# Nanobody edits against an EfeO-type cupredoxin-like protein

The target was an EfeO-type cupredoxin-like domain-containing protein from an unclassified Bdellovibrio.

Target sequence: MKKIFIALVAILNLQIAYAKDKPQTISLSVTENGFEPSEIKVKPGTHVILKVTRKTDQTCATEIQIKEKKIKQKLDKDKVATVDIGTLQKGDIRFACGMDMISGHIIAE

Starting nanobody, numbered sequentially along the chain: EVQLVESGGGLVQTGDSLRLSCAASGSTSIIDPMAWFRQAPGKQRELVARVLLDGSTAYADFAKVRFTISRDTAKQTVYLQMSSLRPEDTAVYYCAVHVKGRLYWGQGTQVTVSS

Co-folded model of the target and the binder:
């Protein structure tokens, strides 16, 4: 009885810790108007994964870059690009197209 | 609402120079960057050059030698100086500006370069 109860408590604590590290998936589109959405708000400590889809050829955003994370990712039309930006601390992370013409940001606050 | 007025296009000869202008008005927010794009018939619209508010520039490979982008922040105007024009530069040239996460487009000005 006690040994089984201790094991269940340990499993529960592990699942709680594991759940706190679960990433948040955020969809991001590129249209002729830029990144949509161009502003994303998360809580500090969130592990963020962007799912980026370029929906138009009438854009400069054939790649996405996040200089602070040293990320460059090609964006093929109508294909989802998965960009893991990691766990974000309090602050502002800017993302932009490869020519730095259009941009947006993720605000952890 | 942001409004863009392009001018300076026209018909020119190979080897000529041309200066495009685009004045932005109606924005209550910072305009950054300002840019020129072009689109030839049957082609995708492509970035020619862009200029940031801090003056930093970037150019497409075809434009690096022959084209110069600049801006006059007081007039909210962006320029494209095009030199040594070639028939392959024939296109509609579009002004574009980025304001609060959104890109605004002008109506375009035609540049035609004959041999």
């Amino acid at each position: 009885m006690k040994k089984i109860f201790i094991a269940l408590v340990a499993i529960l604590n592990l699942q709680i810790a594991y759940a706190k590290d679960k990433p948040q998936t955020i969809s991001l589109s590129v249209t002729e108007n830029g990144f949509e959405p161009s502003e994303i708000k998360v809580k500090p400590g969130t592990h963020v994964i962007l799912k980026v889809t370029r929906k138009t050829d009438q854009t400069c955003a054939t790649e996405i870059q996040i200089k602070e994370k040293k990320i460059k990712q090609k964006l093929d039309k109508d294909k989802v690009a998965t960009v893991d930006i990691g766990t974000l601390q309090k602050g502002d992370i800017r993302f932009a197209c490869g020519m730095d013409m259009i941009s947006g940001h993720i605000i952890a606050e | 609402e942001v409004q863009l007025v392009e001018s300076g296009g026209g018909l020119v000869q190979t080897g000529d120079s041309l200066r495009l202008s685009c004045a932005a008005s109606g924005s209550t927010s910072i305009i950054d960057p300002m840019a020129w794009f072009r689109q030839a018939p049957g082609k995708q619209r492509e970035l020619v050059a862009r200029v940031l508010l801090d003056g930093s520039t970037a150019y497409a490979d075809f434009a690096k030698v022959r084209f110069t982008i600049s801006r006059d922040t007081a007039k909210q105007t962006v320029y494209l100086q095009m030199s040594s024009l070639r028939p392959e530069d024939t296109a509609v040239y579009y002004c574009a500006v980025h304001v609060k996460g959104r890109l605004y487009w002008g109506q375009g000005t035609q540049v035609t370069v004959s041999s």

All structures and effects were computed from predicted complexes, and none was measured.

## 1. R50H + L103A

With R50H + L103A, computed binding went down sharply, and no reliable pose emerged. In the reference, here the starting nanobody, CDR2 Arg50 hydrogen-bonded to the backbone of target Met99 and lay against Met101. CDR3 Leu103 paired its backbone with target Asn33 and packed against Asn33, Met101 and Ile102. Shortening either side chain could have removed an anchor.

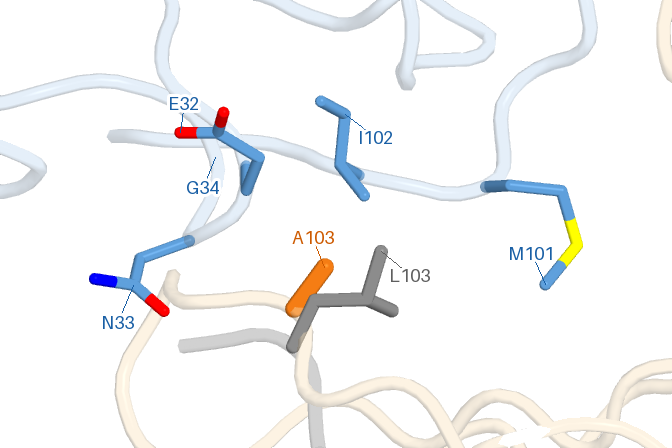
L103A near target Asn33, Met101 and Ile102, with the old side chain gray, the new one orange and target residues blue. Throughout, dashed lines are the polar contacts of just the one model drawn; the text counts only contacts that most of the models share.

## 2. P33G + S56D

P33G + S56D had a positive predicted effect and became the reference. CDR1 Pro33 had rested on target Met101, which glycine only grazed, and binder Leu103 also lost that contact. CDR2 position 56 had no lasting partner before or after. The contacts did not explain the gain.

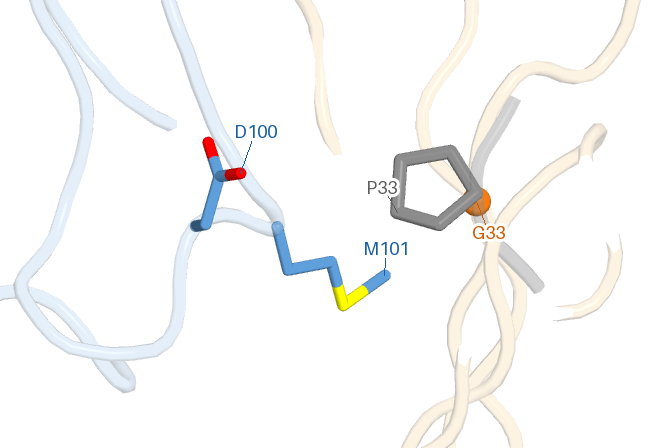
P33G beside target Asp100 and Met101.

## 3. G33A + L103R

The G33A + L103R candidate was expected to be a much weaker binder and could not be placed with confidence. Binder position 33 had already accommodated proline, so the likelier cause was a charged arginine replacing the leucine that lay against hydrophobic target Ile102.

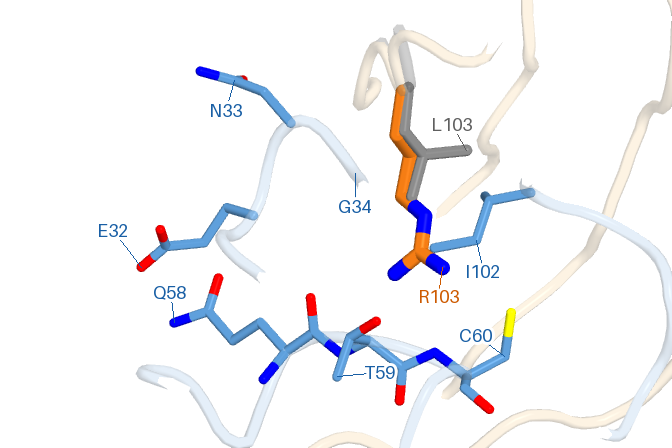
L103R overlaid on the reference pose, near target Asn33 and Ile102.

## 4. G33R + L52K + H98L

G33R + L52K + H98L strengthened the modelled interaction and was carried forward. Binder Arg33 and CDR2 Lys52 both formed salt bridges with target Asp100, which Leu52 had only brushed. Arg33 also hydrogen-bonded to that residue's backbone and to target Ser103, and packed against Met101, despite lying near the positive Arg94.

In CDR3, Leu98 gave up histidine's hydrogen bond to the target Ser103 backbone but covered Met101 as well as Ile102. Binder Phe37 and Leu47 also reached Met101. Charge pairing and hydrophobic packing plausibly both helped, though their shares could not be separated.

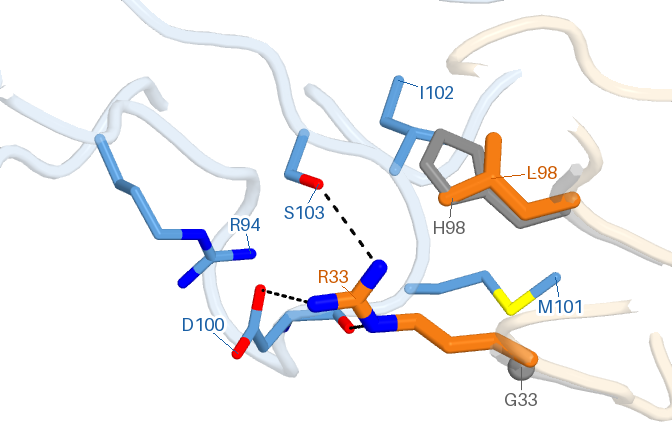
G33R and H98L among target Arg94, Asp100, Met101, Ile102 and Ser103.

## 5. S29F + K100R + G101D

Computed binding went up with S29F + K100R + G101D, which became the reference. Where CDR3 Gly101 had skimmed the surface, aspartate sat against target Ser38 and hydrogen-bonded to Ser103, a natural partner for a carboxylate. Neither binder Phe29 nor Arg100 held a steady contact, making the aspartate the likeliest contributor.

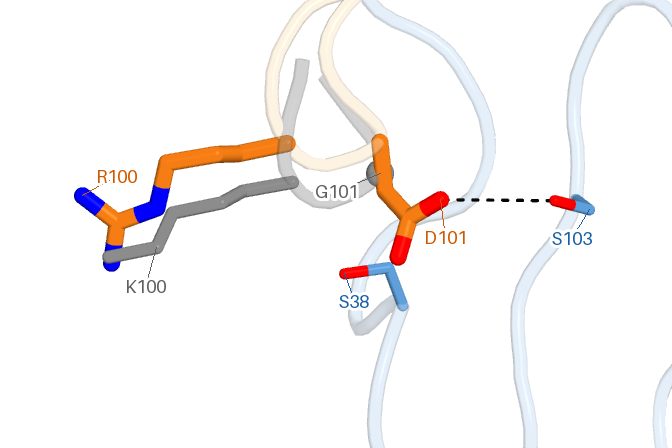
G101D and K100R with target Ser38 and Ser103.

## 6. R50G + A96L + L98I

The predicted effect of R50G + A96L + L98I was strongly negative. Binder Gly50 lost arginine's hydrogen bond to target Met99 and most of its contact with Met101, while CDR3 Leu96 lost alanine's light touch on Met101. Binder Ile98 kept leucine's partners, but Ala35 and Phe37 parted from the target's Met101, suggesting that the cradle around it had loosened.

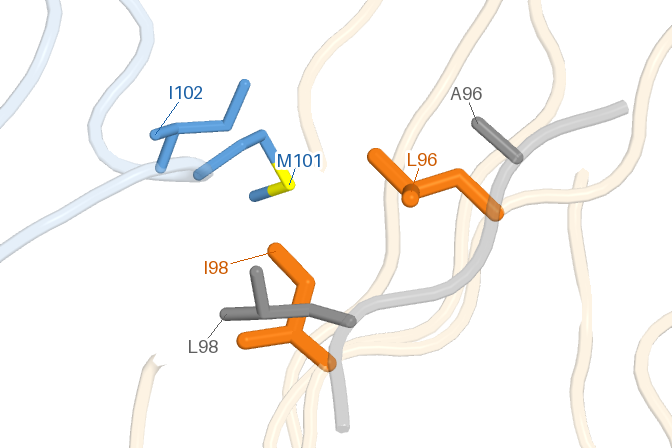
L98I and A96L near target Met101 and Ile102.

## 7. T28S + L98I + D101G

T28S + L98I + D101G gave a weaker modelled interaction. Binder Ile98 held target Met101 but not Ile102, and Gly101 surrendered the contacts with target Ser38 and Ser103. Binder position 28 stayed out of contact. New CDR3 hydrogen bonds to target Asn33 apparently did not compensate.

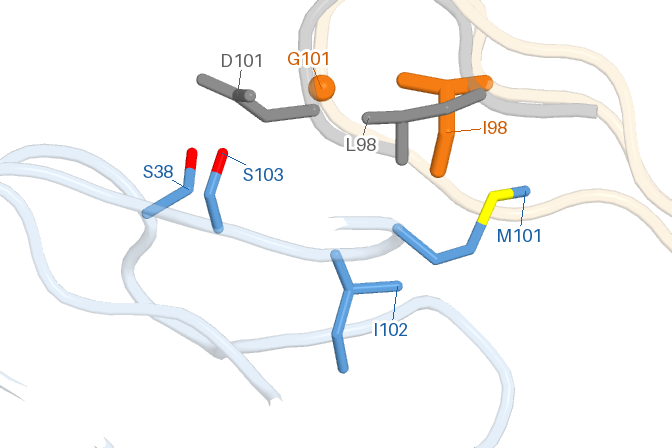
L98I and D101G with target Ser38, Met101, Ile102 and Ser103.

## 8. L98Q + V99I + D101G

Computed binding also went down with L98Q + V99I + D101G. Binder Gln98 exchanged hydrophobic packing on target Met101 and Ile102 for a hydrogen bond to the Met101 backbone. Gly101 again lost both target serines, and binder position 99 had no stable partner either way. Either loss could account for the decline.

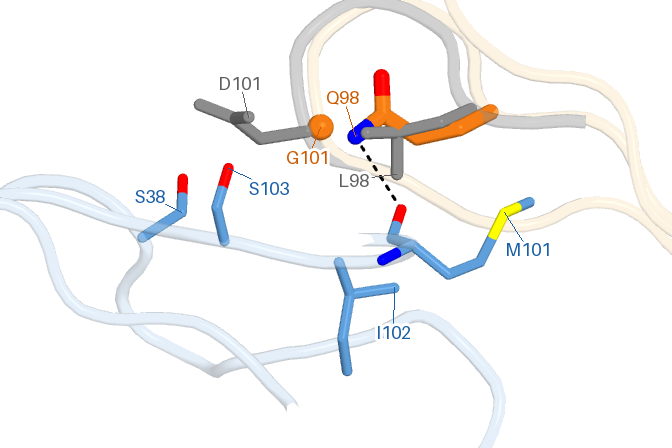
L98Q and D101G with target Ser38, Met101, Ile102 and Ser103.

## 9. D101G + L103Y

D101G + L103Y was expected to bind far more weakly and yielded no dependable pose. Earlier references had docked with glycine at binder position 101, so suspicion fell on the tyrosine. Its ring may have been too bulky for leucine's place against target Asn33 and Ile102.

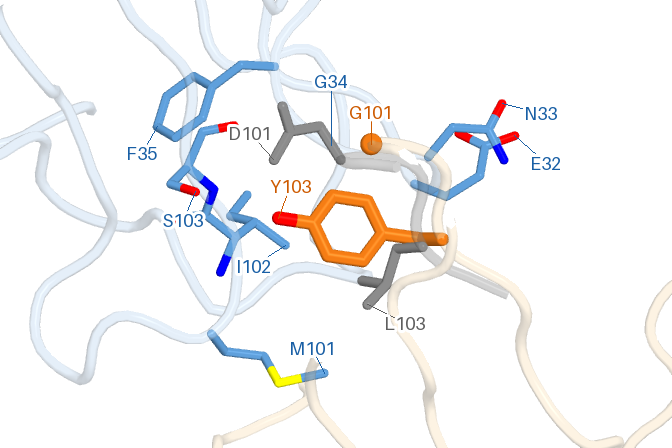
L103Y and D101G overlaid on the reference pose, near target Asn33, Ile102 and Ser103.

## 10. R33S + K52Y + A96F

For R33S + K52Y + A96F, computed binding fell steeply and the pose was uncertain. The edits removed both positive charges paired with target Asp100 and put a large ring where binder Ala96 had just reached target Met101. Lost attraction, crowding or both may have been responsible.

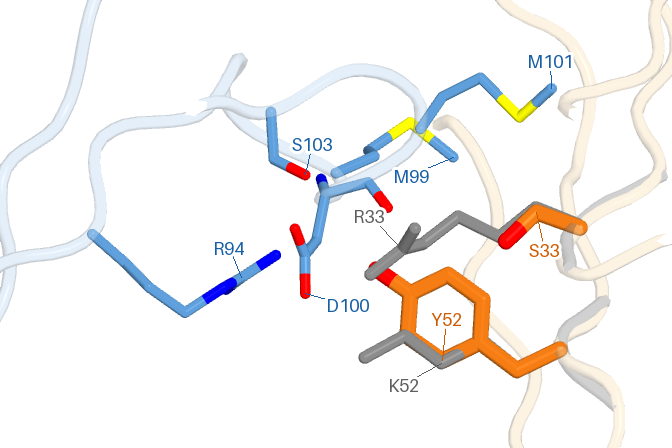
R33S and K52Y overlaid on the reference pose, near target Arg94, Asp100 and Met101.

## 11. A35G + A96P + V97K

The modelled interaction became much weaker with A35G + A96P + V97K. CDR1 Gly35 lacked the methyl group that had pressed on target Met101, and CDR3 Pro96 and Lys97 lost their predecessors' slight contacts with it. Binder Leu98 also left Met101, and Arg33 lost its salt bridge to target Asp100. Proline and a charge so near the nanobody core may have distorted the binding face.

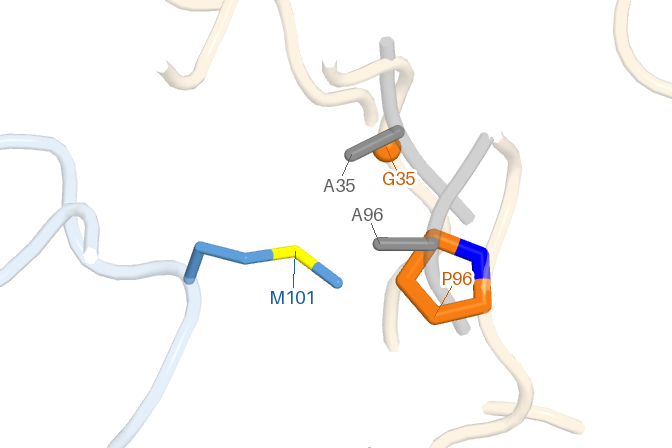
A35G and A96P beside target Met101.

## 12. R33A + L103A

R33A + L103A had a large negative predicted effect. The pose shifted, and binder Ala33 merely grazed target Met99 and Met101, with no bond to Asp100. Binder Ala103 kept none of leucine's contacts. Since alanine can form the same backbone hydrogen bond, its loss suggested that side-chain packing had helped hold the backbone against target Asn33.

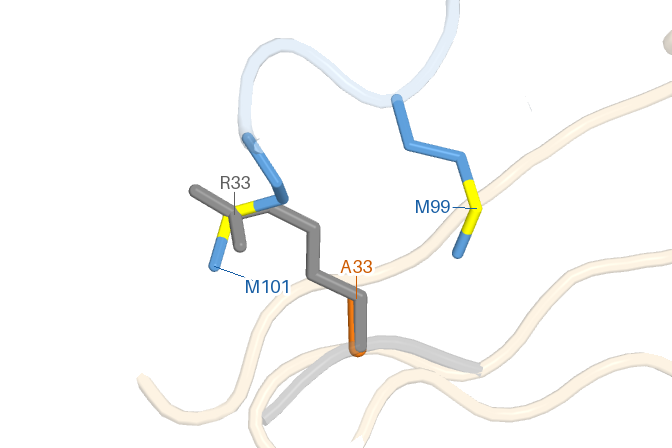
R33A near target Met99 and Met101, with the reference binder overlaid on the new pose.

## 13. M34D + A58Y + R102Y

Computed binding dropped greatly with M34D + A58Y + R102Y. CDR2 Tyr58 still packed on target Met99, and CDR3 Tyr102 added a hydrogen bond to target Asn33. Binder Asp34 lost a faint contact with target Met101, and Leu47 left target Cys60. These changes hardly explained so large a drop, but position 34 usually points into a nanobody's core, where a charge is costly.

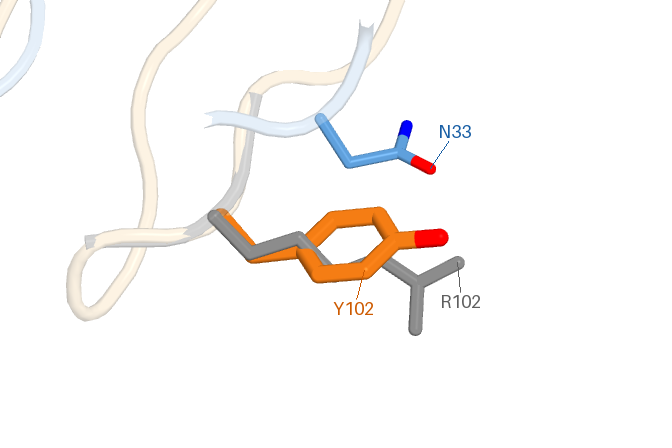
R102Y beside target Asn33.

## 14. A35L + L98I + R102Y

The A35L + L98I + R102Y candidate was expected to be a far weaker binder, with no trustworthy pose. Binder Ile98 and Tyr102 had each appeared in docked, though poorer, candidates. Leu35 was new and may have filled the space that target Met101 needed.

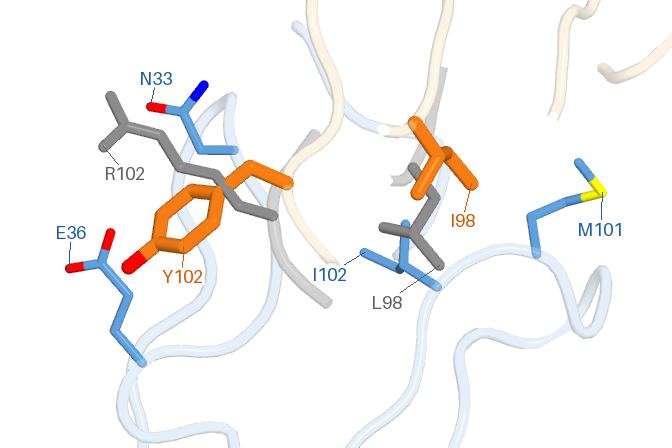
L98I and R102Y near target Asn33, Met101 and Ile102.

## 15. V97G + L98Q + R102F

V97G + L98Q + R102F greatly weakened the modelled interaction. Binder Gln98 again traded packing for a hydrogen bond to the target Met101 backbone, and Phe102 scarcely met target Asn33, against which arginine had lain. Binder Gly97 retained a marginal contact with Met101 but may have made the base of CDR3 too flexible.

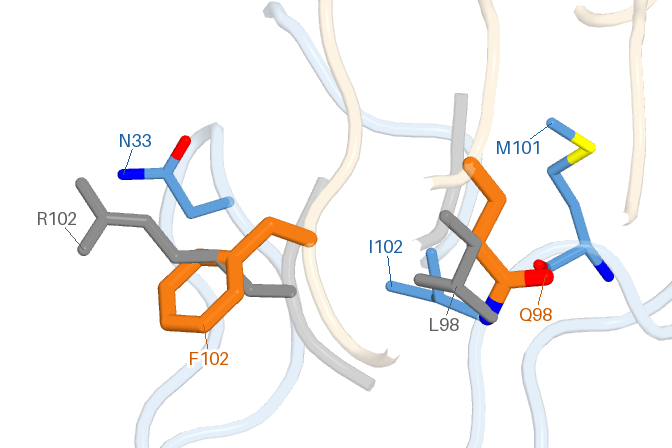
L98Q and R102F near target Asn33, Met101 and Ile102.

## 16. R33K + Y59H

R33K + Y59H left computed binding essentially unchanged, and the reference was retained. Binder Lys33 reproduced arginine's salt bridge and backbone hydrogen bond with target Asp100, along with its packing on Met101. CDR2 His59, like tyrosine, only brushed target Met99. A long, positive side chain seemed to serve at position 33, whichever it was.

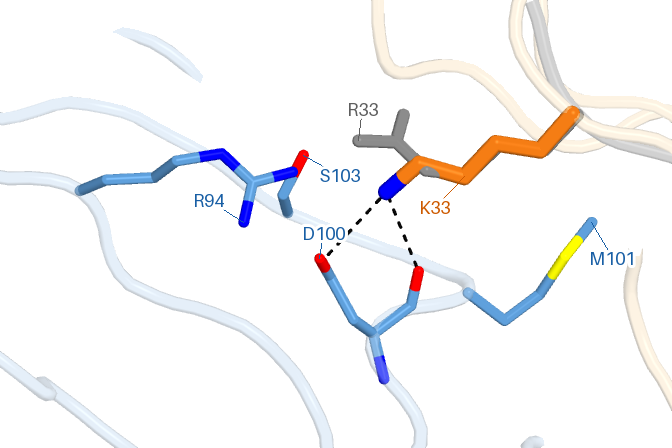
R33K among target Arg94, Asp100, Met101 and Ser103.

## 17. R33A + K52H + R102S

The predicted effect of R33A + K52H + R102S was negative. In a different pose, both salt bridges to target Asp100 were gone and binder Ser102 no longer reached target Asn33. Binder Ala33 packed on target Met101, while His52 lay against Asp100 and Met101 and hydrogen-bonded to the Met99 backbone, perhaps offsetting part of the loss.

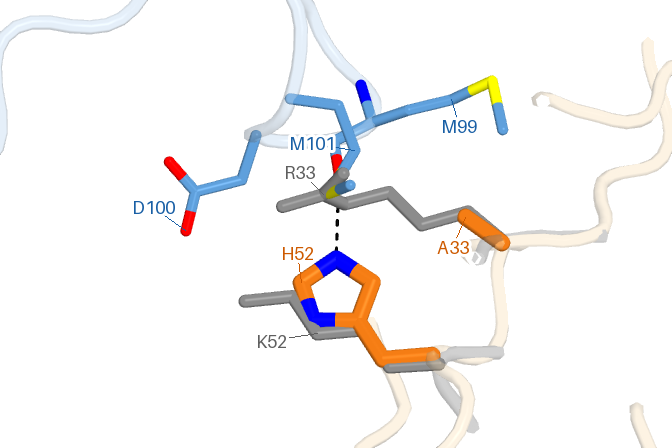
R33A and K52H near target Met99, Asp100 and Met101, with the reference binder overlaid on the new pose.

## What the predictions favor

Candidate 5 was the best overall. It carried S29F, P33R, L52K, S56D, H98L, K100R and G101D, had a confidently modelled interface, and was expected to be a much stronger binder than the starting nanobody.

Final sequence: EVQLVESGGGLVQTGDSLRLSCAASGSTFIIDRMAWFRQAPGKQRELVARVKLDGDTAYADFAKVRFTISRDTAKQTVYLQMSSLRPEDTAVYYCAVLVRDRLYWGQGTQVTVSS

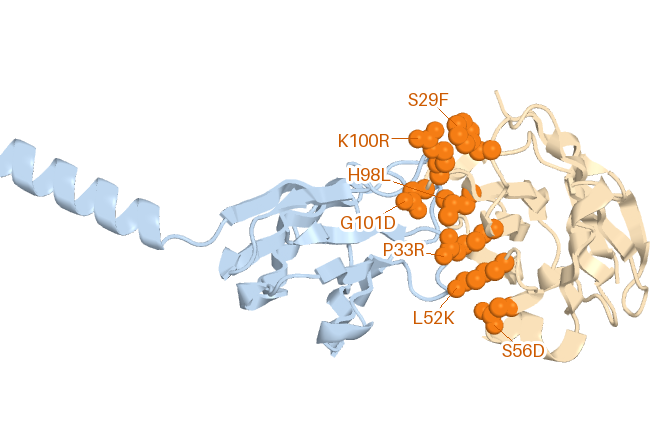
The final complex, with the target pale blue, the binder pale orange and side chains that differ from the start as orange spheres.

The predictions favored enclosing target Met101 with binder Ala35, Phe37, Leu47 and Leu98, plus the long side chains of Arg33 and Arg50. Arg50 also bonded to the target Met99 backbone. Beside this patch, target Asp100 was best met by positive charges: arginine or lysine at binder position 33 and lysine at 52.

In CDR3, they favored Asp101 facing target Ser38 and Ser103, Arg102 against target Asn33, and Leu103 pairing with the Asn33 backbone while covering Ile102. The unedited framework residues Gln44, Arg45 and Trp105 completed the interface at target Asp57, Gln58 and Glu32.

Because edits came in groups, the cautions are inferences. The predictions argued against shortening binder Arg50, replacing Leu103, resizing Ala35, altering Ala96 or Val97, putting isoleucine or glutamine at 98, placing a charge at 34, and removing the positive charges around target Asp100.